Q: A phenylalanine sits amid a cluster of aromatic side chains on one helix of the target, a CRM domain-containing protein from Fervidicoccus fontis, or possibly one domain of it. Facing it is a 63-residue minibinder.

The target sequence: MNKRKKYVRLAYNEMERVFYKATFLFFEYRSVDFLRYGGRYIKSIAQKTNLPVRDDLKHFICKRCGAILIPGVNSSYRIHSKSGNSYLKVKCLNCGYSKKIIFKPRDVVKSKMVRADINIGKNGINERIIKEIDTRLKVKKVVKIRINKNFIESSGEEREEIAKKVSSLLNAELVEIRGNTFILKRNL

The starting binder: EEYKEYSFEELKELLKEMKEEVKKGNKMATILYYMKIVQAAYFQPKYYKDIAKELKEILRELQ

Co-folded model of the target and the binder:
């Protein structure tokens, strides 16, 4: 039991190490060959240890050819919305394999909302910014908002209080607060 | 097919967010930020050396 858990942990850590190393070498040397070699090596580790590829890594490794997939370089990642349903279309440009991943709104927030949609600037919360956030919520249902550091300092309010105030003003769900950013979700 | 060109300040913010997720041990979020940074920097070679330096430092923390 203890040896089994340690064995599995070491194998998954090695898959992670290879993933980061191979993608960094791709980035450093601008060669997609590292993505193929690294991904195939990860699959080799999984095969030799009789384990699946670690769940978080396998989303970025082509099921058919094994290449590590970088959006816009050797793979196409597109979000499609159709009649209120959303899915992620992933296509490997090395071998042509493609799949659709249907996701929940929360998963979309974490994977798509890396950068802020709207910035609350040094002028703070005003009618214009509230209307802009409201408009964006009606279109996207979920919005990531960054609070300008100078406004936080000048207002004397904490980030959490600012986020709650905006949430209340828009009657929107406050999903997450992280650093100087927060995420609002449209109430239906 | 949408690719957005990121400013250097936007890339540095992504690096900060990745570093924070590394500290939390949130493996999935770390990978998502990492993949986005690598993709964005690949298409903007003028920031390449600065981003490579920052990523190397963050990756050492993963070791």

What do the comparisons rest on?

A: Every structure and binding outcome here is computed, with none measured. That phenylalanine is the target's Phe27. Replacements are always in the binder, and each variant is compared with the baseline, the best design so far.

Q: How does p.Ala41Val affect complex formation?

A: Complex formation is predicted to be favoured, and this becomes the baseline. Both side chains lie against the target's Phe27 from helix 2, and valine probably covers more of the ring. The pose also shifts, bringing binder Met28 to the target's His59 and taking binder Ile51 off the ring, so the gain may not be purely local.

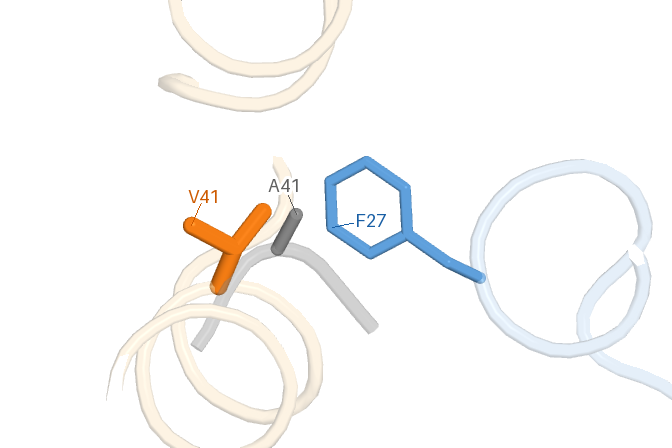
Replacement p.Ala41Val beside target Phe27, with the old side chain gray, the new one orange and target residues blue. These views use one predicted model apiece and draw its polar contacts as dashes; the discussion ignores those that don't recur across predictions.

Q: Does the variant with p.Glu21Met, p.Leu59Arg and p.Leu62Ile weaken or strengthen the association?

A: It weakens it greatly in the prediction. Position 21 makes no lasting contact either way. Binder Ile62 keeps the target's Tyr20 and adds Glu16, while binder Arg59 inherits leucine's place against the target's Tyr20 and Phe24. A charge on that aromatic patch may be costly, but the pose moves and no replacement is isolated.

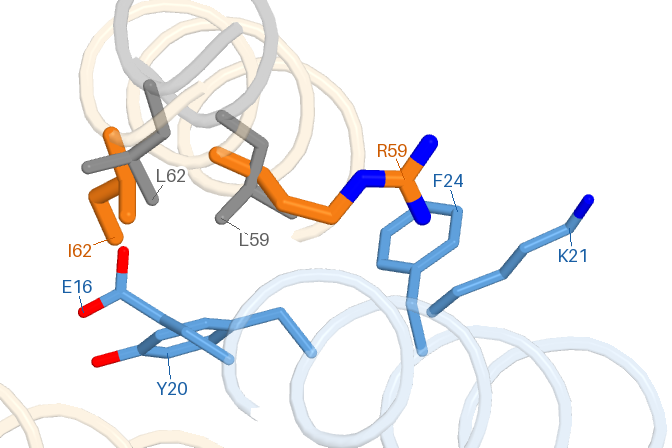
Replacements p.Leu59Arg and p.Leu62Ile with target Glu16, Tyr20 and Phe24.

Q: Do p.Leu32Met and p.Leu55Val together enhance affinity over the baseline?

A: Yes, predicted affinity is enhanced, and both carry forward. On helix 2, binder Leu32 rests on the target's Phe60, whereas the longer, flexible methionine reaches Val109 and Met113. On helix 3, binder Val55 keeps the target's Phe24 and Phe27. The new hydrophobic reach may help, though either replacement could be responsible.

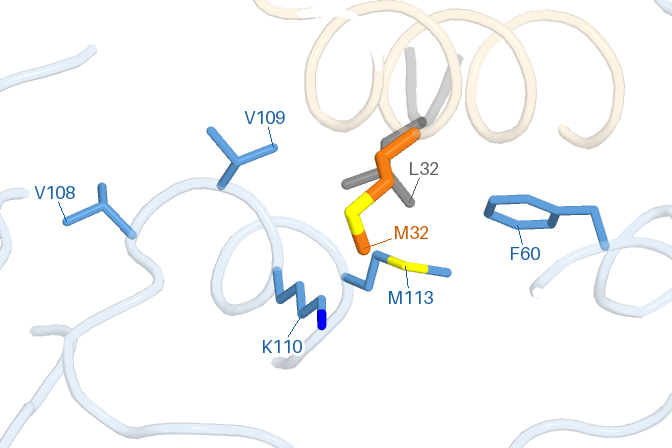
Replacement p.Leu32Met with target Phe60, Val109 and Met113.

Q: Would p.Met32Leu, p.Phe43Lys and p.Val55Leu hurt the binder's grip?

A: Yes, modelled binding is much weaker. In a shifted pose, binder Leu32 gives up the target's Val109 and Met113 and only grazes Phe60 and Glu173, while binder Leu55 keeps the same aromatic partners. Binder Lys43 trades packing against the target's Gly72 and Val73 for a hydrogen bond to the Gly72 backbone. Undoing the previous gain probably contributes, so lysine's share is unclear.

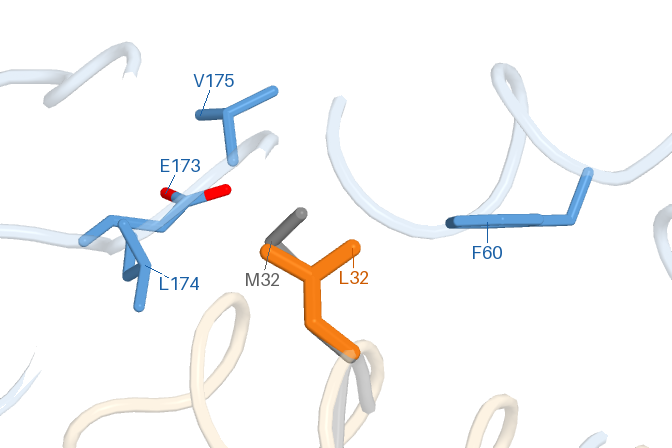
Replacement p.Met32Leu near target Phe60 and Glu173, with the old binder laid onto the new pose.

Q: How does p.Ala52Met alter the interaction?

A: The predicted interaction is sharply diminished. The alanine in helix 3 only brushes the target's Phe24 and Phe27. Methionine presses on Phe24, but the pose shifts, and binder Tyr34 and Tyr42 lose hydrogen bonds to the target's Phe24 and Arg30, respectively. There seems to be too little room for it.

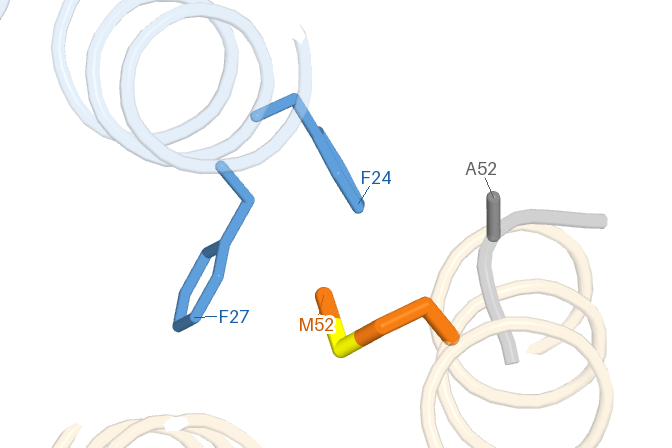
Replacement p.Ala52Met with target Phe24 and Phe27.

Q: What does p.Tyr42Trp do to complex formation?

A: It is predicted to be strongly disfavoured. The tyrosine in helix 2 nestles among the target's Phe26, Arg30 and Val73, and its backbone hydrogen-bonds to Arg30. With tryptophan, the binder cannot be placed reliably. The larger ring may not fit, though no trustworthy structure shows this.

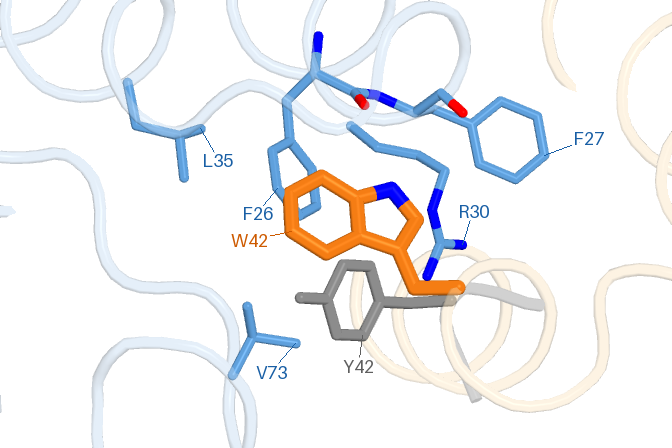
Replacement p.Tyr42Trp, laid onto the earlier pose, with target Phe26, Arg30 and Val73.

Q: Do p.Tyr34Phe, p.Lys36Ile and p.Leu59Ile weaken or strengthen the association?

A: They are predicted to strengthen it, giving a new baseline. Binder Phe34 stays against the target's Tyr20 and Thr23, despite losing hydrogen bonds to Thr23 and the Phe24 backbone. Binder Lys36 hardly meets the target's Met113, whereas isoleucine packs against it and Lys112, plausibly replacing an unwelcome positive charge with useful nonpolar surface. Binder Ile59 keeps the target's Tyr20 and Phe24, and binder Glu2 gains a salt bridge to the target's Arg115. The credit belongs to the set.

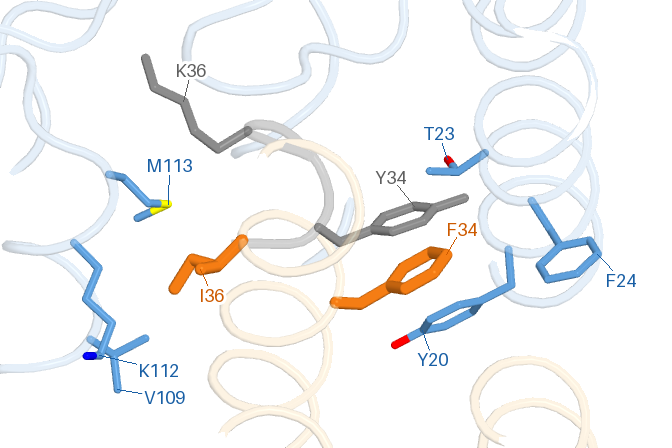
Replacements p.Tyr34Phe and p.Lys36Ile with target Tyr20, Thr23, Lys112 and Met113.

Q: Does p.Val55Asn show enhanced affinity?

A: No, predicted affinity falls steeply, and no dependable pose emerges. Valine sits against the target's Phe24 and Phe27. Asparagine is similar in size, but those rings would offer its amide little hydrogen bonding, which suggests this position needs to be nonpolar.

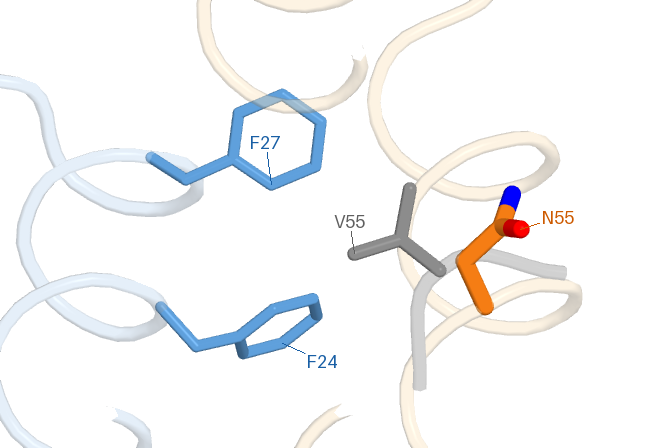
Replacement p.Val55Asn, laid onto the earlier pose, with target Phe24 and Phe27.

Q: Would p.Glu2Tyr, p.Met28Lys and p.Phe34Val hurt the grip?

A: Yes, binding is expected to weaken greatly. Binder Tyr2 gives up the salt bridge to the target's Arg115 and lies along Ala116, Asp117 and Asn119. Binder Lys28 leaves the target's Asp56 and His59 and approaches the like-charged Lys110. Binder Val34 keeps the target's Tyr20 but loses Thr23. Any of these could contribute.

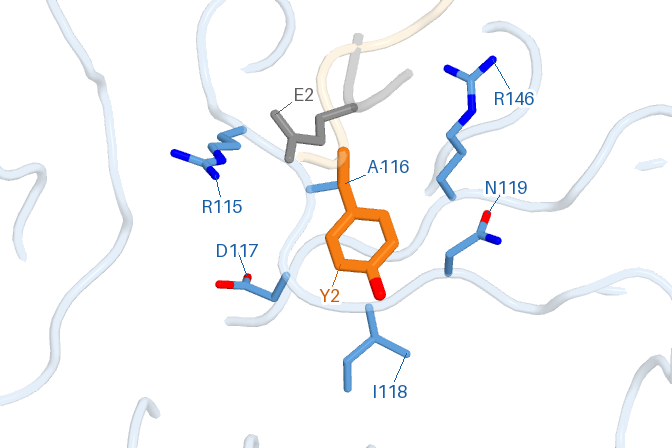
Replacement p.Glu2Tyr with target Arg115, Ala116, Asp117 and Asn119.

Q: How does p.Lys27Ser alter the interaction?

A: It is heavily diminished in the prediction, which leaves the binder's placement uncertain. This loop lysine forms a salt bridge with the target's Glu16 and lies against Arg54, despite their like charges. Serine has neither the charge nor the reach, which probably explains the loss.

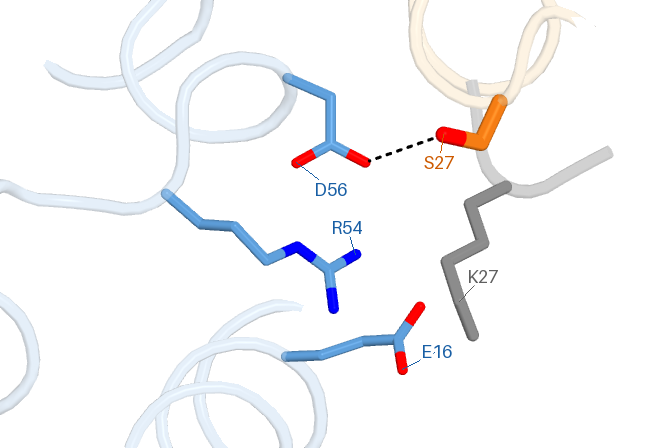
Replacement p.Lys27Ser with target Glu16, Arg54 and Asp56.

Q: What is the effect of p.Glu2Asp on complex formation?

A: It is predicted to be about unaffected, so the baseline keeps glutamate. Near the binder's N-terminus, aspartate preserves the salt bridge to the target's Arg115 and adds hydrogen bonds to Asn119 and the Ala116 backbone. Either acid seems to serve, and the extra bonds bring no clear benefit.

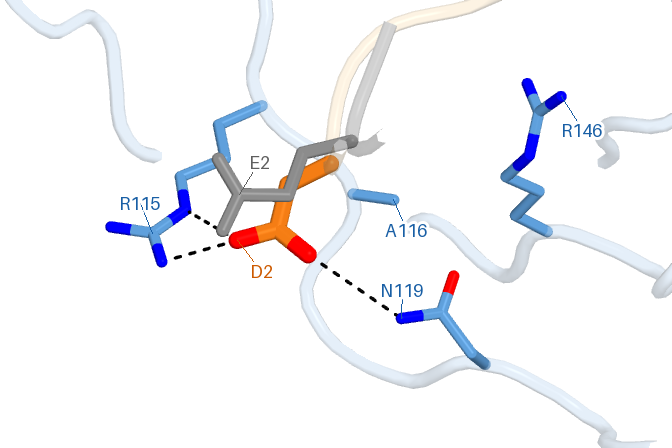
Replacement p.Glu2Asp with target Arg115, Ala116 and Asn119.

Q: Do p.Lys27Tyr, p.Met28Leu and p.Tyr42Val weaken or strengthen the association?

A: They weaken the modelled association severely. Binder Tyr27 only skims the target's Glu16, with no salt bridge, while binder Leu28 retains the target's Asp56 and His59. Binder Val42 touches the target's Phe26 and Phe27 but loses Arg30 and Val73. Positions 27 and 42 are the likelier causes, since each is sensitive when replaced alone.

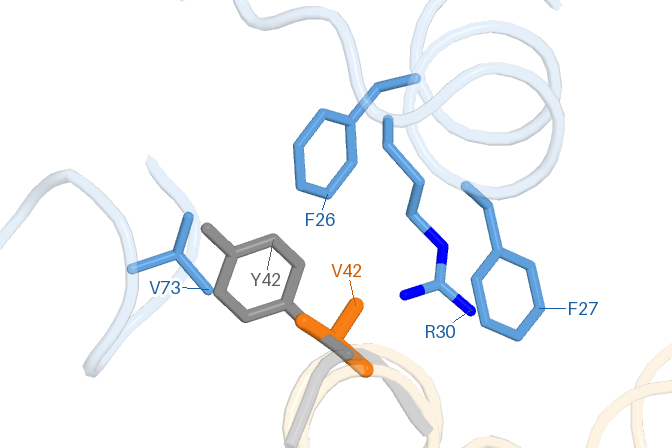
Replacement p.Tyr42Val with target Phe26, Phe27, Arg30 and Val73.

Q: Does p.Gln39Val enhance affinity?

A: No, it is predicted to be far lower, with no convincing arrangement of the complex. The glutamine in helix 2 leans on the target's Pro71 and hydrogen-bonds to its backbone. Valine's side chain cannot make that bond and is less suited to a helix, and either could matter.

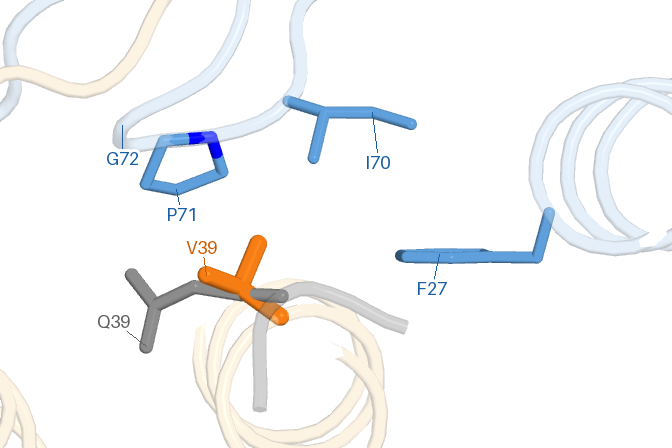
Replacement p.Gln39Val with target Ile70, Pro71 and Gly72.

Q: Would p.Met32Leu, p.Val38Met and p.Val55Leu hurt the grip?

A: Yes, predicted binding is much weaker and the pose is unresolved. In the baseline, binder Met32 spans the target's Phe60, Val109, Lys110 and Met113, and binder Val38 fits among the target's Phe26, Phe27 and Ile70. Methionine may crowd that recess, but the accompanying return to leucine at 32 and 55 obscures its role.

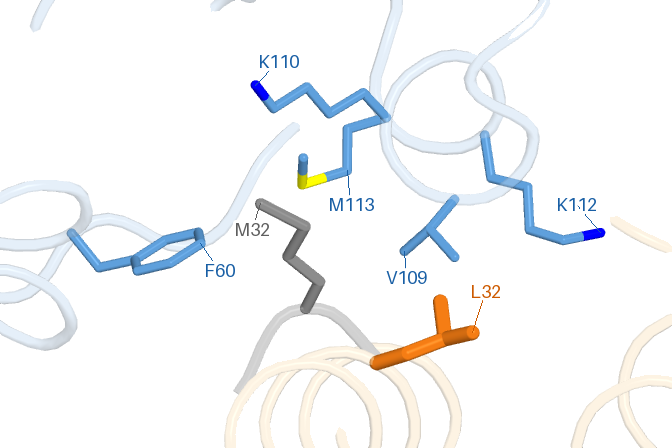
Replacement p.Met32Leu, laid onto the earlier pose, with target Phe60, Val109, Lys110 and Met113.

Q: How does p.Phe43Ile alter the interaction?

A: The predicted interaction is essentially unaltered, and phenylalanine stays. Its ring, on helix 2, touches the target's Gly72 and Val73, whereas isoleucine finds no consistent partner. That contact appears dispensable, although small rearrangements elsewhere may compensate.

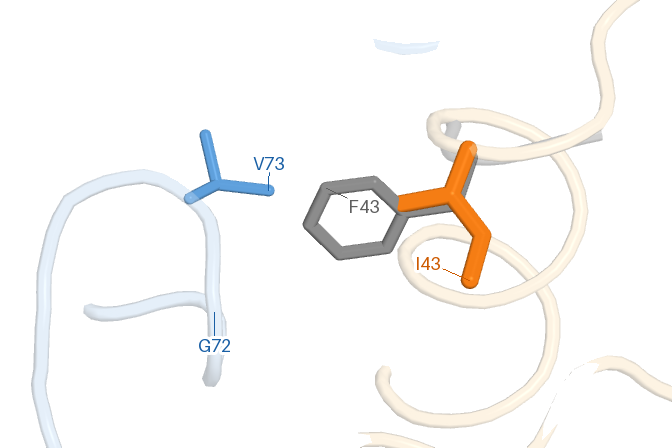
Replacement p.Phe43Ile with target Gly72 and Val73.

Q: How does p.Tyr48Asp affect complex formation?

A: It is strongly disfavoured in the prediction. The tyrosine in helix 3 covers the target's Phe27 and Glu28, and aspartate exchanges that packing for a salt bridge to Arg30. The ion pair apparently cannot repay the lost cover, and the nearby Glu28 may also repel an acid.

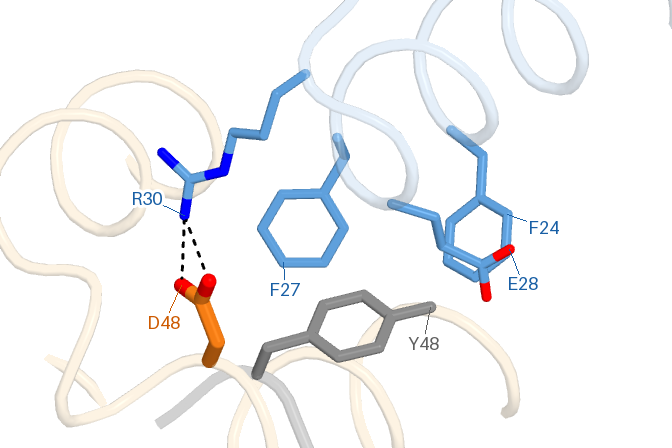
Replacement p.Tyr48Asp with target Phe27, Glu28 and Arg30.

Q: Do p.Glu5Gln, p.Val41Ile and p.Lys56Arg weaken or strengthen the association?

A: They are predicted to weaken it. Binder Gln5 loses the salt bridge to the target's Lys149. Binder Ile41 and Arg56 still meet the target's Phe27 and Phe24, respectively, but binder Tyr42 loses its hydrogen bond to the target's Arg30. Lost charge or added bulk could be responsible.

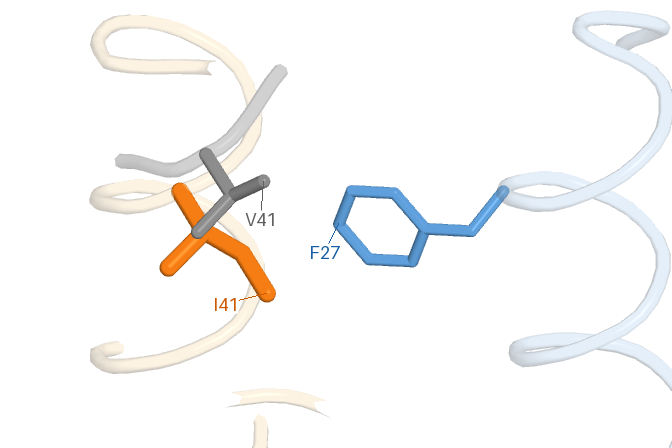
Replacement p.Val41Ile with target Phe27.

Q: Do p.Tyr33Phe, p.Phe34Asn and p.Phe43Leu enhance affinity?

A: No, computed affinity drops sharply, and no credible pose is found. In the baseline, binder Tyr33 touches the target's Val109, binder Phe34 the target's Tyr20 and Thr23, and binder Phe43 the target's Gly72 and Val73. Swapping the ring at 34 for a small amide is the most plausible cause, but it is not isolated.

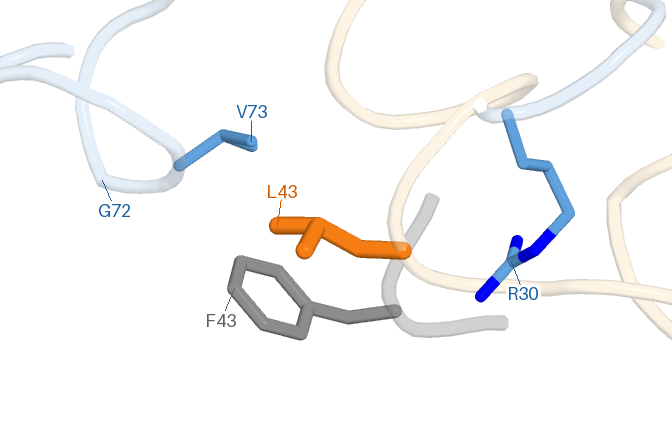
Replacement p.Phe43Leu, laid onto the earlier pose, with target Arg30, Gly72 and Val73.

Q: Which design is best overall?

A: The one carrying p.Leu32Met, p.Tyr34Phe, p.Lys36Ile, p.Ala41Val, p.Leu55Val and p.Leu59Ile. It is predicted to bind far better than the start, with a confidently modelled interface.

The final binder: EEYKEYSFEELKELLKEMKEEVKKGNKMATIMYFMIIVQAVYFQPKYYKDIAKEVKEIIRELQ

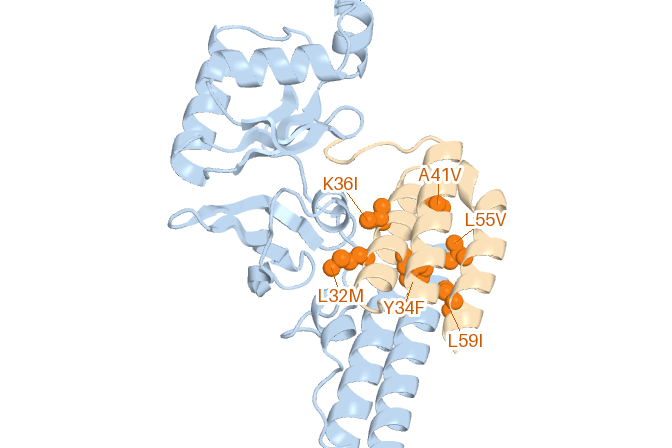
The final complex, with the target pale blue, the binder pale orange and side chains that differ from the start as orange spheres.

Q: What does this target want from a binder?

A: The predictions favour close nonpolar cover of the target's Tyr20, Phe24 and Phe27, supplied by the binder's Phe34, Val38, Val41, Tyr48, Val55 and Ile59. The binder's Ile31 and Met35 cover the target's Phe19 and Phe60, though neither is varied here. Methionine at 32 and isoleucine at 36 extend the packing to the target's Met113, each with support only from combined replacements.

They also favour keeping the binder's Lys27 for the target's Glu16, its Gln39 for the target's Pro71 backbone, and its Tyr42 beside the target's Arg30. Binder position 2 accepts either acid, and 43 tolerates isoleucine. The predictions disfavour added bulk at 42 or 52, a polar side chain at 55, and trading the ring at 48 for a salt bridge.